The target was an S24/S26 family peptidase from Sphingobacterium sp.

Target sequence: MRKTENLILENADFFQIAQEFLESGQQVKFTLKGFSMLPFLRQGDAIWLEAAKYSELRTGDILLVKWKGLFILHRLVFRNRTQLYLAGDNNLFRIEKVSCDDVMARVTRFESKGKQVSAAGAEQRIRGILWFMMRPARWAKYSIAKILRR

Starting minibinder: QRYIPYDRGLVEEIAEALRRGEEVRVLVRTLRELMEFVDELAARVRPGESLEVPVRLLNASDDPDERREVDFTLYFRRSPDGTVKVILVPN

Predicted structure:
């Protein structure tokens, strides 16, 4: 299985407990493992999570959700009144569909290269969405590179 | 290092030991005990104070036949507005 598809599978027991903390209004911090959020989040980055109401979620937010029995940390790329569509920043094809009941938390900030970054701020959300919109070009580049390697 | 089994009557002593910089680690048996410990210790955080305590939860599952031990650290900090924030961090 490719590591870039599933960000936090190995910590299921921790995130079951984290759900109780988040629901109580407390914070959760963890060190990111996995590569599905490259280039924005790297393995070893510190990530802070807080519960968020469905109405507060905005396109470009990074969300912790339950998806098909797994816990994943991916970017919100589209939503409507009842459903959310998520994408790992490093993925080329996969989009995950979840309901409001599956959302555990929103990333408020992260620490990368010793700097604190607001993940909920407009700059980070816009950069993430622009990167998502580049998926067709990124897919074409990948396909060409694969052909040239033989 | 030794884990002190959670006992509601020991929370004040645990808080004082943490203030002195002593290494205190707490063992909780269930999620109920964990949340109770969080509430009891949070009530004892002084203004401007931060407390850090490693915790082991023995039974993360309600199923007595399925034992799930989870280690993590709790960070307590009293904010300027007087509320205590608790951060859960995996070990």
């Amino acid at each position: 299985m490719r590591k870039t598809e599933n960000l936090i599978l190995e910590n299921a027991d921790f995130f079951q407990i984290a759900q109780e903390f988040l629901e109580s209004g407390q914070q959760v911090k963890f060190t990111l493992k996995g590569f599905s959020m490259l280039p924005f989040l790297r393995q070893g980055d510190a990530i802070w999570l807080e519960a968020a109401k469905y109405s507060e979620l905005r396109t470009g937010d990074i969300l912790l959700v339950k998806w098909k029995g797994l816990f994943i940390l991916h970017r919100l790329v589209f939503r409507n009144r009842t459903q959310l569509y998520l994408a790992g920043d490093n993925n080329l094809f996969r989009i995950e569909k979840v309901s409001c009941d599956d959302v555990m938390a929103r990333v408020t900030r992260f620490e990368s290269k010793g700097k604190q970054v607001s993940a909920a701020g407009a700059e980070q959300r816009i950069r993430g969405i622009l990167w998502f919109m580049m998926r067709p070009a990124r897919w074409a580049k990948y396909s060409i590179a694969k052909i040239l390697r033989r | 290092q030794r884990y002190i089994p959670y006992d509601r009557g020991l929370v004040e002593e645990i808080a004082e030991a943490l203030r002195r910089g002593e290494e205190v680690r707490v063992l909780v048996r269930t999620l109920r005990e964990l949340m109770e410990f969080v509430d009891e210790l949070a009530a004892r955080v002084r203004p401007g104070e931060s407390l850090e305590v490693p915790v082991r939860l023995l039974n993360a599952s309600d199923d007595p036949d399925e034992r799930r031990e989870v280690d993590f650290t709790l960070y307590f900090r009293r904010s300027p507005d007087g509320t205590v924030k608790v951060i859960l961090v995996p070990n």

All structures and binding outcomes here were computed, and none was measured in an experiment.

## Trial 1: Position 68

Changing the binder's Arg68 to Lys left predicted binding essentially unchanged. Both side chains reached from a loop to form a salt bridge with the target's Asp13, so either positive group seemed to serve. The starting design remained the reference.

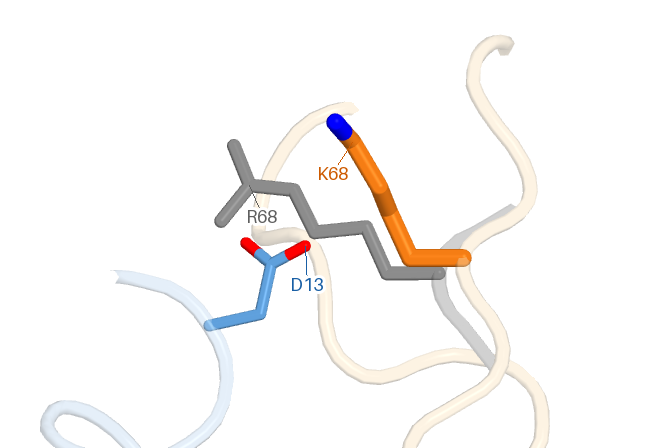
Arg68 to Lys beside the target's Asp13, with the old side chain in gray, the new one in orange and target residues in blue. These views use one predicted model apiece and draw its polar contacts as dashes; the discussion ignores those that don't recur across predictions.

## Trial 2: Position 87

With Ile87 mutated to Asn, predicted affinity fell sharply. Ile87 lay against the target's Gln27 and Lys29, on the binder's fourth strand, which paired backbone to backbone with the target. The Asn variant could not be placed reliably. Ile is branched at its beta carbon and favors strands far more than Asn does, so the mutation may have unsettled that pairing. Ile stayed.

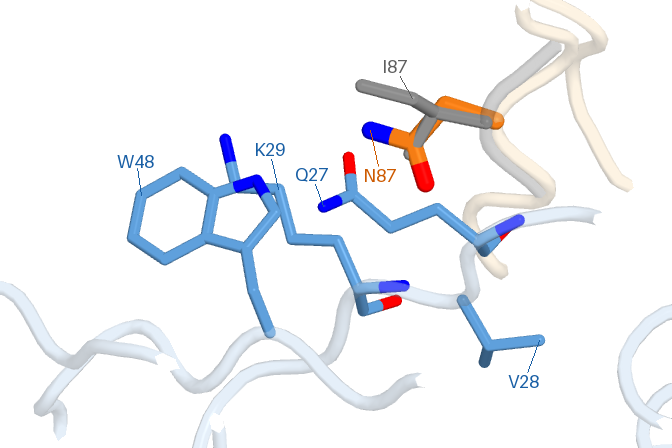
Ile87 to Asn, with the target's Gln27, Val28, Lys29 and Trp48.

## Trial 3: Positions 86 and 88

Val86 to Ser and Leu88 to Thr together made the binder much less likely to bind, by the model. Both residues hydrogen-bonded to the target's strand through their backbones. Val86 also touched the target's Phe21 and Gln26, while Leu88 nestled among its Phe14, Ile17, Ala18, Phe21 and Val28. No dependable complex emerged. Smaller, polar side chains probably covered this hydrophobic patch poorly, though their effects could not be separated. Neither was kept.

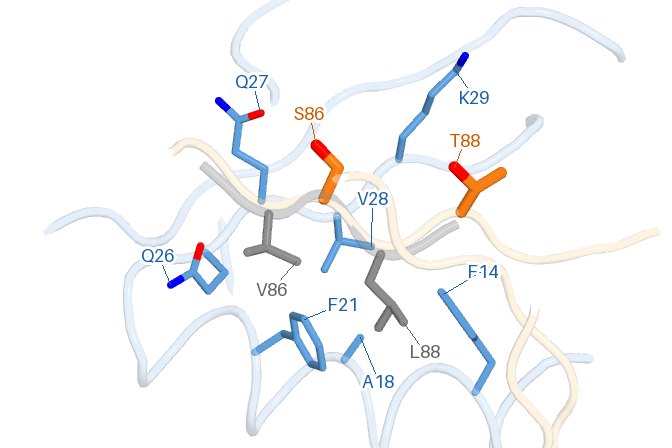
Val86 to Ser and Leu88 to Thr, laid onto the reference pose near the target's Phe14, Phe21, Gln26 and Val28.

## Trial 4: Position 87

Ile87 to Thr improved predicted binding. Thr gave up the contact with the target's Lys29 but stayed against Gln27 and added a hydrogen bond to it. The binder's Lys85 also gained a salt bridge with the target's Glu50. Unlike Asn, Thr offers a polar group while retaining Ile's beta branch, which plausibly suited a strand position facing polar neighbors. This variant became the reference.

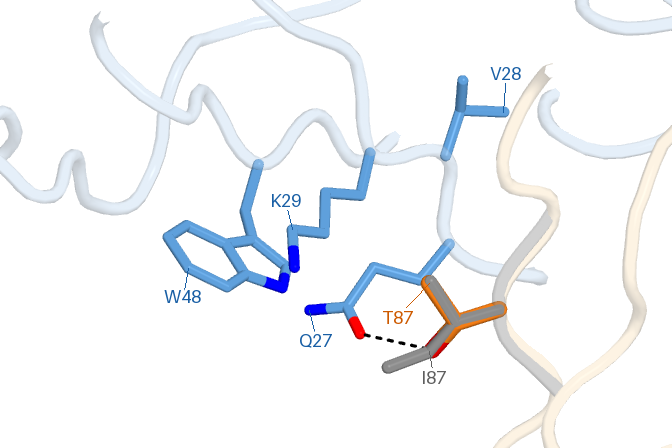
Ile87 to Thr, with the target's Gln27, Val28, Lys29 and Trp48.

## Trial 5: Positions 36, 75, 78 and 87

The combination of Glu36 to Asp, Tyr75 to Arg, Arg78 to Ala and Thr87 to Glu was computed to be strongly unfavorable. Its binding mode was uncertain. Of the replaced residues, only Thr87 had steady contact with the target, at Gln27. Losing its beta branch and hydroxyl was one possible cause, but the other mutations could have disturbed the binder's fold. All were discarded.

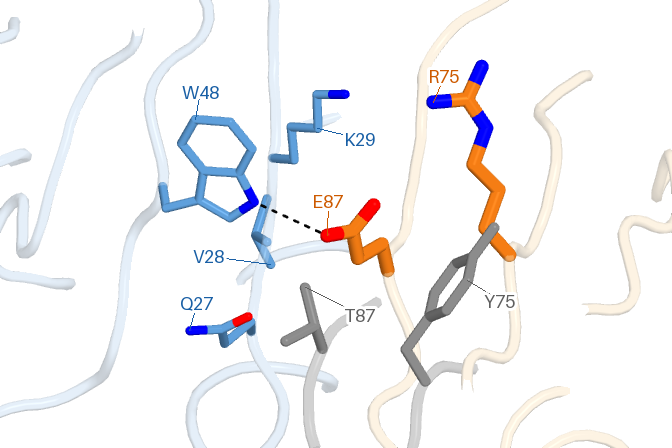
Thr87 to Glu and Tyr75 to Arg, with the target's Gln27, Val28, Lys29 and Trp48.

## Trial 6: Position 86

Predicted affinity fell when Val86 was changed to Gln. The new residue still touched the target's Gln26 and kept the backbone pairing with Gln27, but its backbone hydrogen bond to Gln26 disappeared. Compact, branched Val may have held this part of the strand in better position than flexible Gln. The reference kept Val.

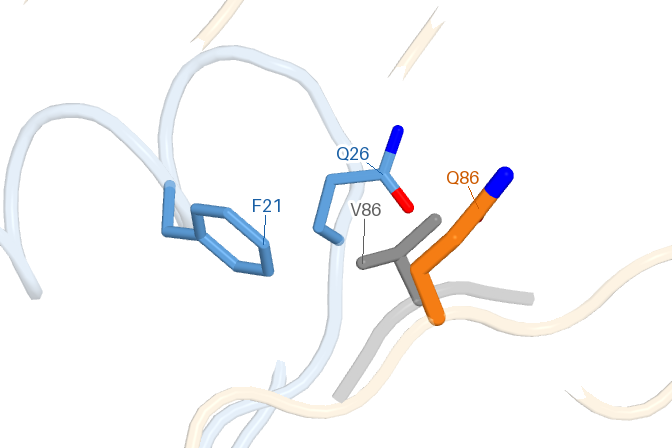
Val86 to Gln beside the target's Phe21 and Gln26.

## Trial 7: Positions 68, 86, 88 and 89

Mutating Arg68 to Ile, Val86 to Ala, Leu88 to Arg and Val89 to Ile greatly reduced predicted binding. The model found no trustworthy placement. Ile68 could not form the salt bridge with the target's Asp13, and Arg88 put a charge where Leu had met the target's Phe14 and Phe21. Either could have been costly, as could shortening Val86. The change at Val89, which had touched the target's Lys29, was chemically milder. The reference stood.

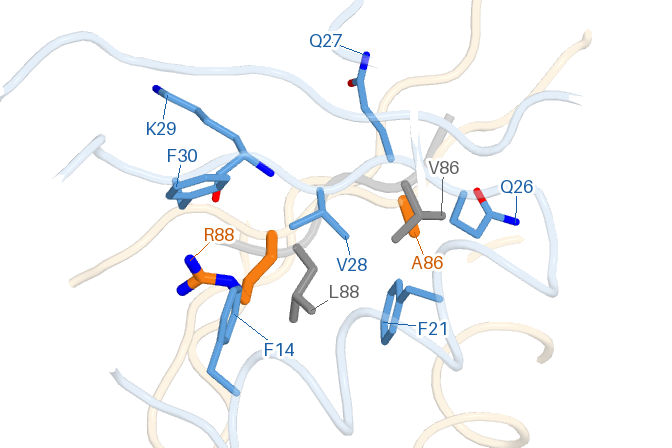
Leu88 to Arg and Val86 to Ala, laid onto the reference pose near the target's Phe14, Phe21 and Gln26 to Phe30.

## Trial 8: Position 31

Leu31 to Arg made little difference to predicted affinity. From the binder's second helix, Arg preserved Leu's contact with the target's Ile17 and added a salt bridge to Glu20, while the binder's Met35 lost touch with that glutamate. The gain and loss may have offset each other, and exposed salt bridges often contribute little. The mutation was not adopted.

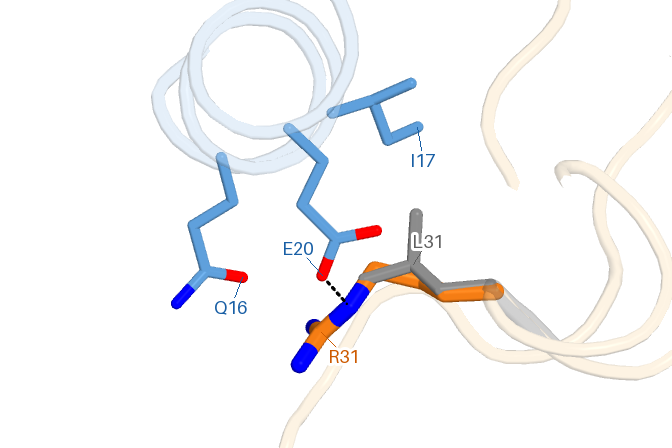
Leu31 to Arg, with the target's Gln16, Ile17 and Glu20.

## Trial 9: Positions 31, 38, 57 and 85

Leu31 to Arg, Val38 to Thr, Leu57 to Val and Lys85 to Arg together raised predicted affinity. Arg31 again paired with the target's Glu20 and now also hydrogen-bonded to Gln16. Thr38 and Val57 maintained contact with the target's Phe21 and Ile17, respectively, and the binder's Leu34 also reached Ile17. Arg85 retained the salt bridge to the target's Glu50, although it sat near the like-charged Arg109.

Since Arg31 alone had been neutral, the gain apparently needed at least one other mutation, but none could be singled out. All four entered the reference.

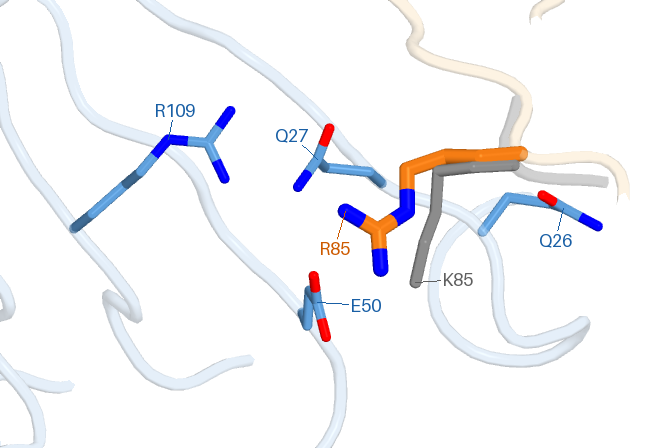
Lys85 to Arg, with the target's Gln26, Gln27, Glu50 and Arg109.

## Trial 10: Positions 68 and 88

With Arg68 changed to Ala and Leu88 to Gln, the design was far less likely to bind, by the model. No convincing complex was predicted. Ala could not pair with the target's Asp13, and Gln brought a polar amide to the hydrophobic site between its Phe14 and Phe21. Either change might have explained the drop, and both were rejected.

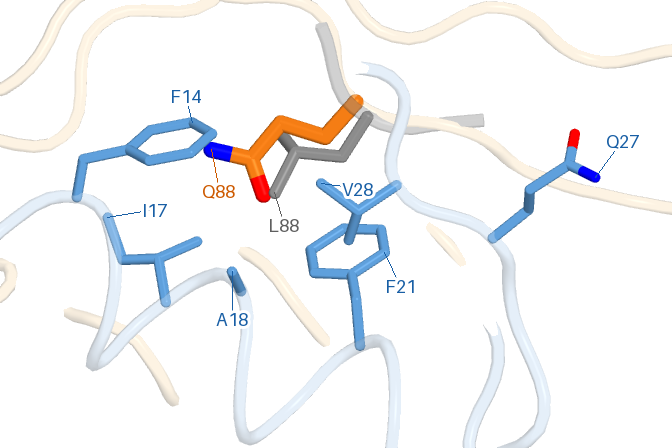
Leu88 to Gln, laid onto the reference pose among the target's Phe14, Ile17, Ala18, Phe21 and Val28.

## Trial 11: Position 90

Pro90 to Val was computed to be highly unfavorable. Like Pro, Val rested against the target's Phe14 and Phe30 at the end of the binder's fourth strand, and it even added backbone hydrogen bonds with the target's Lys29 and Thr31. However, the binder's Ala60 lost contact with the target's Ile17, and its Val70 with Asp13. Pro's rigid ring may have helped seat the binder, but the contacts did not fully explain so large a drop. Pro was retained.

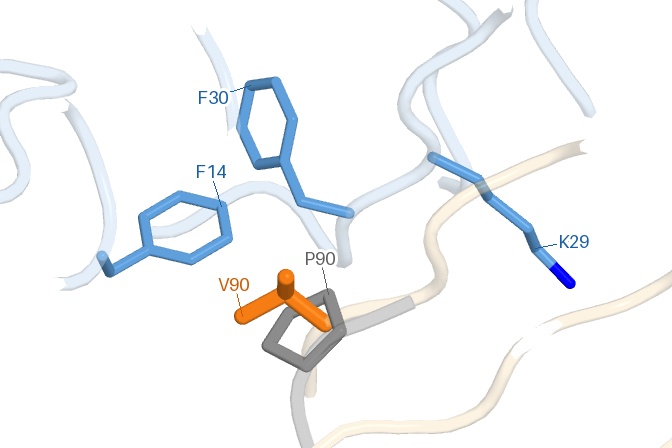
Pro90 to Val, with the target's Phe14, Lys29 and Phe30.

## Trial 12: Positions 38, 61, 68 and 87

Thr38 to Val, Ser61 to Leu, Arg68 to Asn and Thr87 to His jointly caused a steep fall in predicted affinity. The variant's position on the target was unresolved. Val38 had been tolerated earlier, and the loop residue Ser61 had only grazed the target's Gln16. The likelier causes were losing the charge opposite the target's Asp13 and the branched residue beside its Gln27, though neither was isolated. Nothing was carried forward.

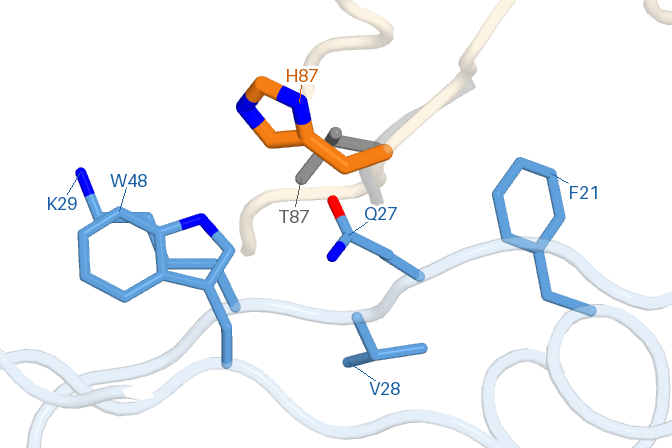
Thr87 to His, with the target's Phe21, Gln27, Val28, Lys29 and Trp48.

## Trial 13: Positions 31, 68, 72 and 87

Predicted binding was much reduced by Arg31 to His, Arg68 to Leu, Phe72 to Val and Thr87 to His. His31 traded the salt bridge with the target's Glu20 for a hydrogen bond and lost the link to Gln16. Leu68 only brushed the target's Asp13, and His87 touched its Gln27 and Trp48 without the hydrogen bond Thr had made. On the third strand, Val72 met the target's Phe14 instead of Ile17.

The binder's Leu34 and Leu88 also left the target's Ile17, and Arg85 lost its salt bridge with Glu50. With losses this widespread, no single mutation could be blamed. The reference was unchanged.

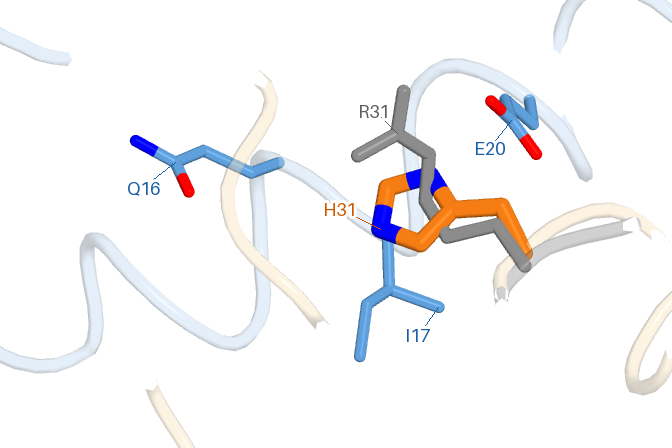
Arg31 to His, with the target's Gln16, Ile17 and Glu20.

## Trial 14: Positions 60 and 90

Ala60 to Leu with Pro90 to Val lowered predicted affinity substantially. Leu60, in a loop, touched the target's Asp13 and Ile17 just as Ala had, and Val90 again added backbone bonding with its Lys29. The binder's Phe72 reached the target's Phe14, but Leu88 lost contact with Phe14 and Ala18. Val90 had caused a large drop by itself, so it was the probable cause here too. Neither mutation was kept.

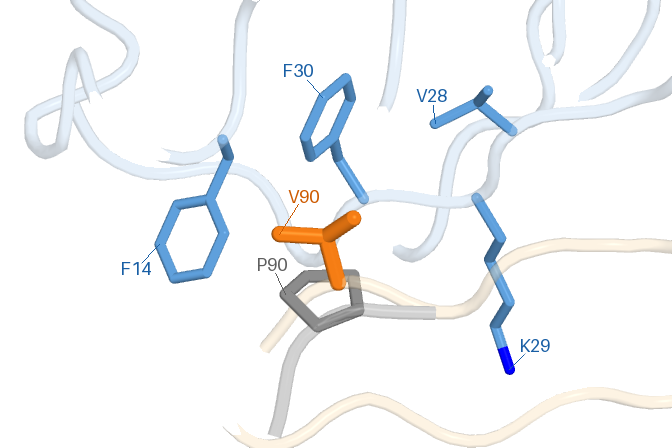
Pro90 to Val, with the target's Phe14, Val28, Lys29 and Phe30.

## Trial 15: Positions 35 and 38

Met35 to Val and Thr38 to Phe made the binder more likely to bind, by the model. Both sat on the second helix. Val35 drew back from the target's Glu20 and Phe21, while Phe38 kept contact with Phe21 and extended to Gln26. The binder's Phe72 gained contact with the target's Phe14, and Thr87 with its Val28 and Lys29.

These gains apparently outweighed losing Arg31's salt bridge to the target's Glu20 and Leu34's contact with its Ile17. The larger ring may have covered the target's Phe21 better, perhaps with Val35 making room, but the mutations were tested only together. Both were adopted.

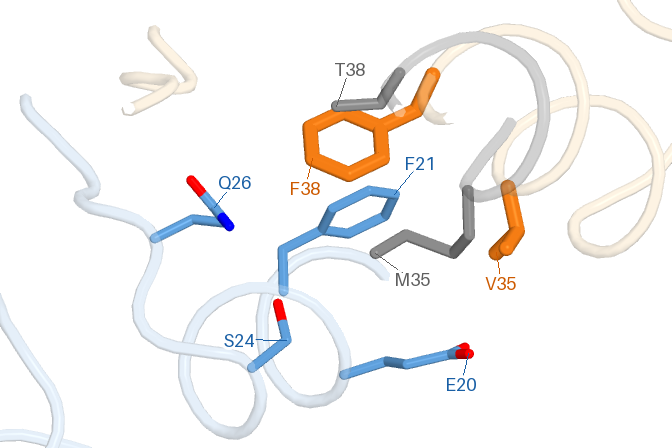
Met35 to Val and Thr38 to Phe, with the target's Glu20, Phe21, Ser24 and Gln26.

## The final design and what the target favored

The design from trial 15 was the best overall, with a confidently modelled interface and predicted binding far above the start. It carried Leu31 to Arg, Met35 to Val, Val38 to Phe, Leu57 to Val, Lys85 to Arg and Ile87 to Thr.

Final sequence: QRYIPYDRGLVEEIAEALRRGEEVRVLVRTRRELVEFFDELAARVRPGESLEVPVRVLNASDDPDERREVDFTLYFRRSPDGTVRVTLVPN

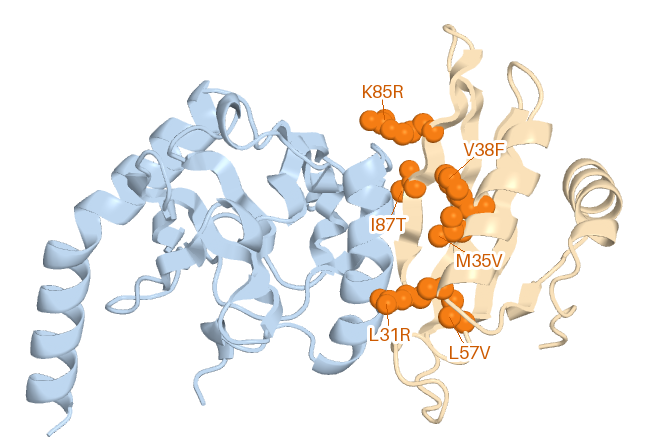
The whole final complex, with the target in pale blue, the binder in pale orange and side chains that differ from the start as orange spheres.

The predictions favored a binder strand paired with the target's Gln27 to Lys29. That strand did best with Val at 86, branched and polar Thr at 87, hydrophobic Leu at 88 between the target's Phe14 and Phe21, and Pro at 90 against its Phe14 and Phe30.

The target's helix was best matched by mostly nonpolar cover: the binder's Leu34 and Phe38 (alongside Val35) at Phe21, and its Val57, Ala60, Val70 and Phe72 around Ile17. Either Arg or Lys suited binder position 68, opposite the target's Asp13, whereas the salt bridge to its Glu20 appeared dispensable.

The clearest binder changes to avoid, by the model, were Gln at 86, Asn at 87 and Val at 90. Polar or charged residues at 88 and uncharged ones at 68 also fared poorly every time, although they were tried only alongside other mutations.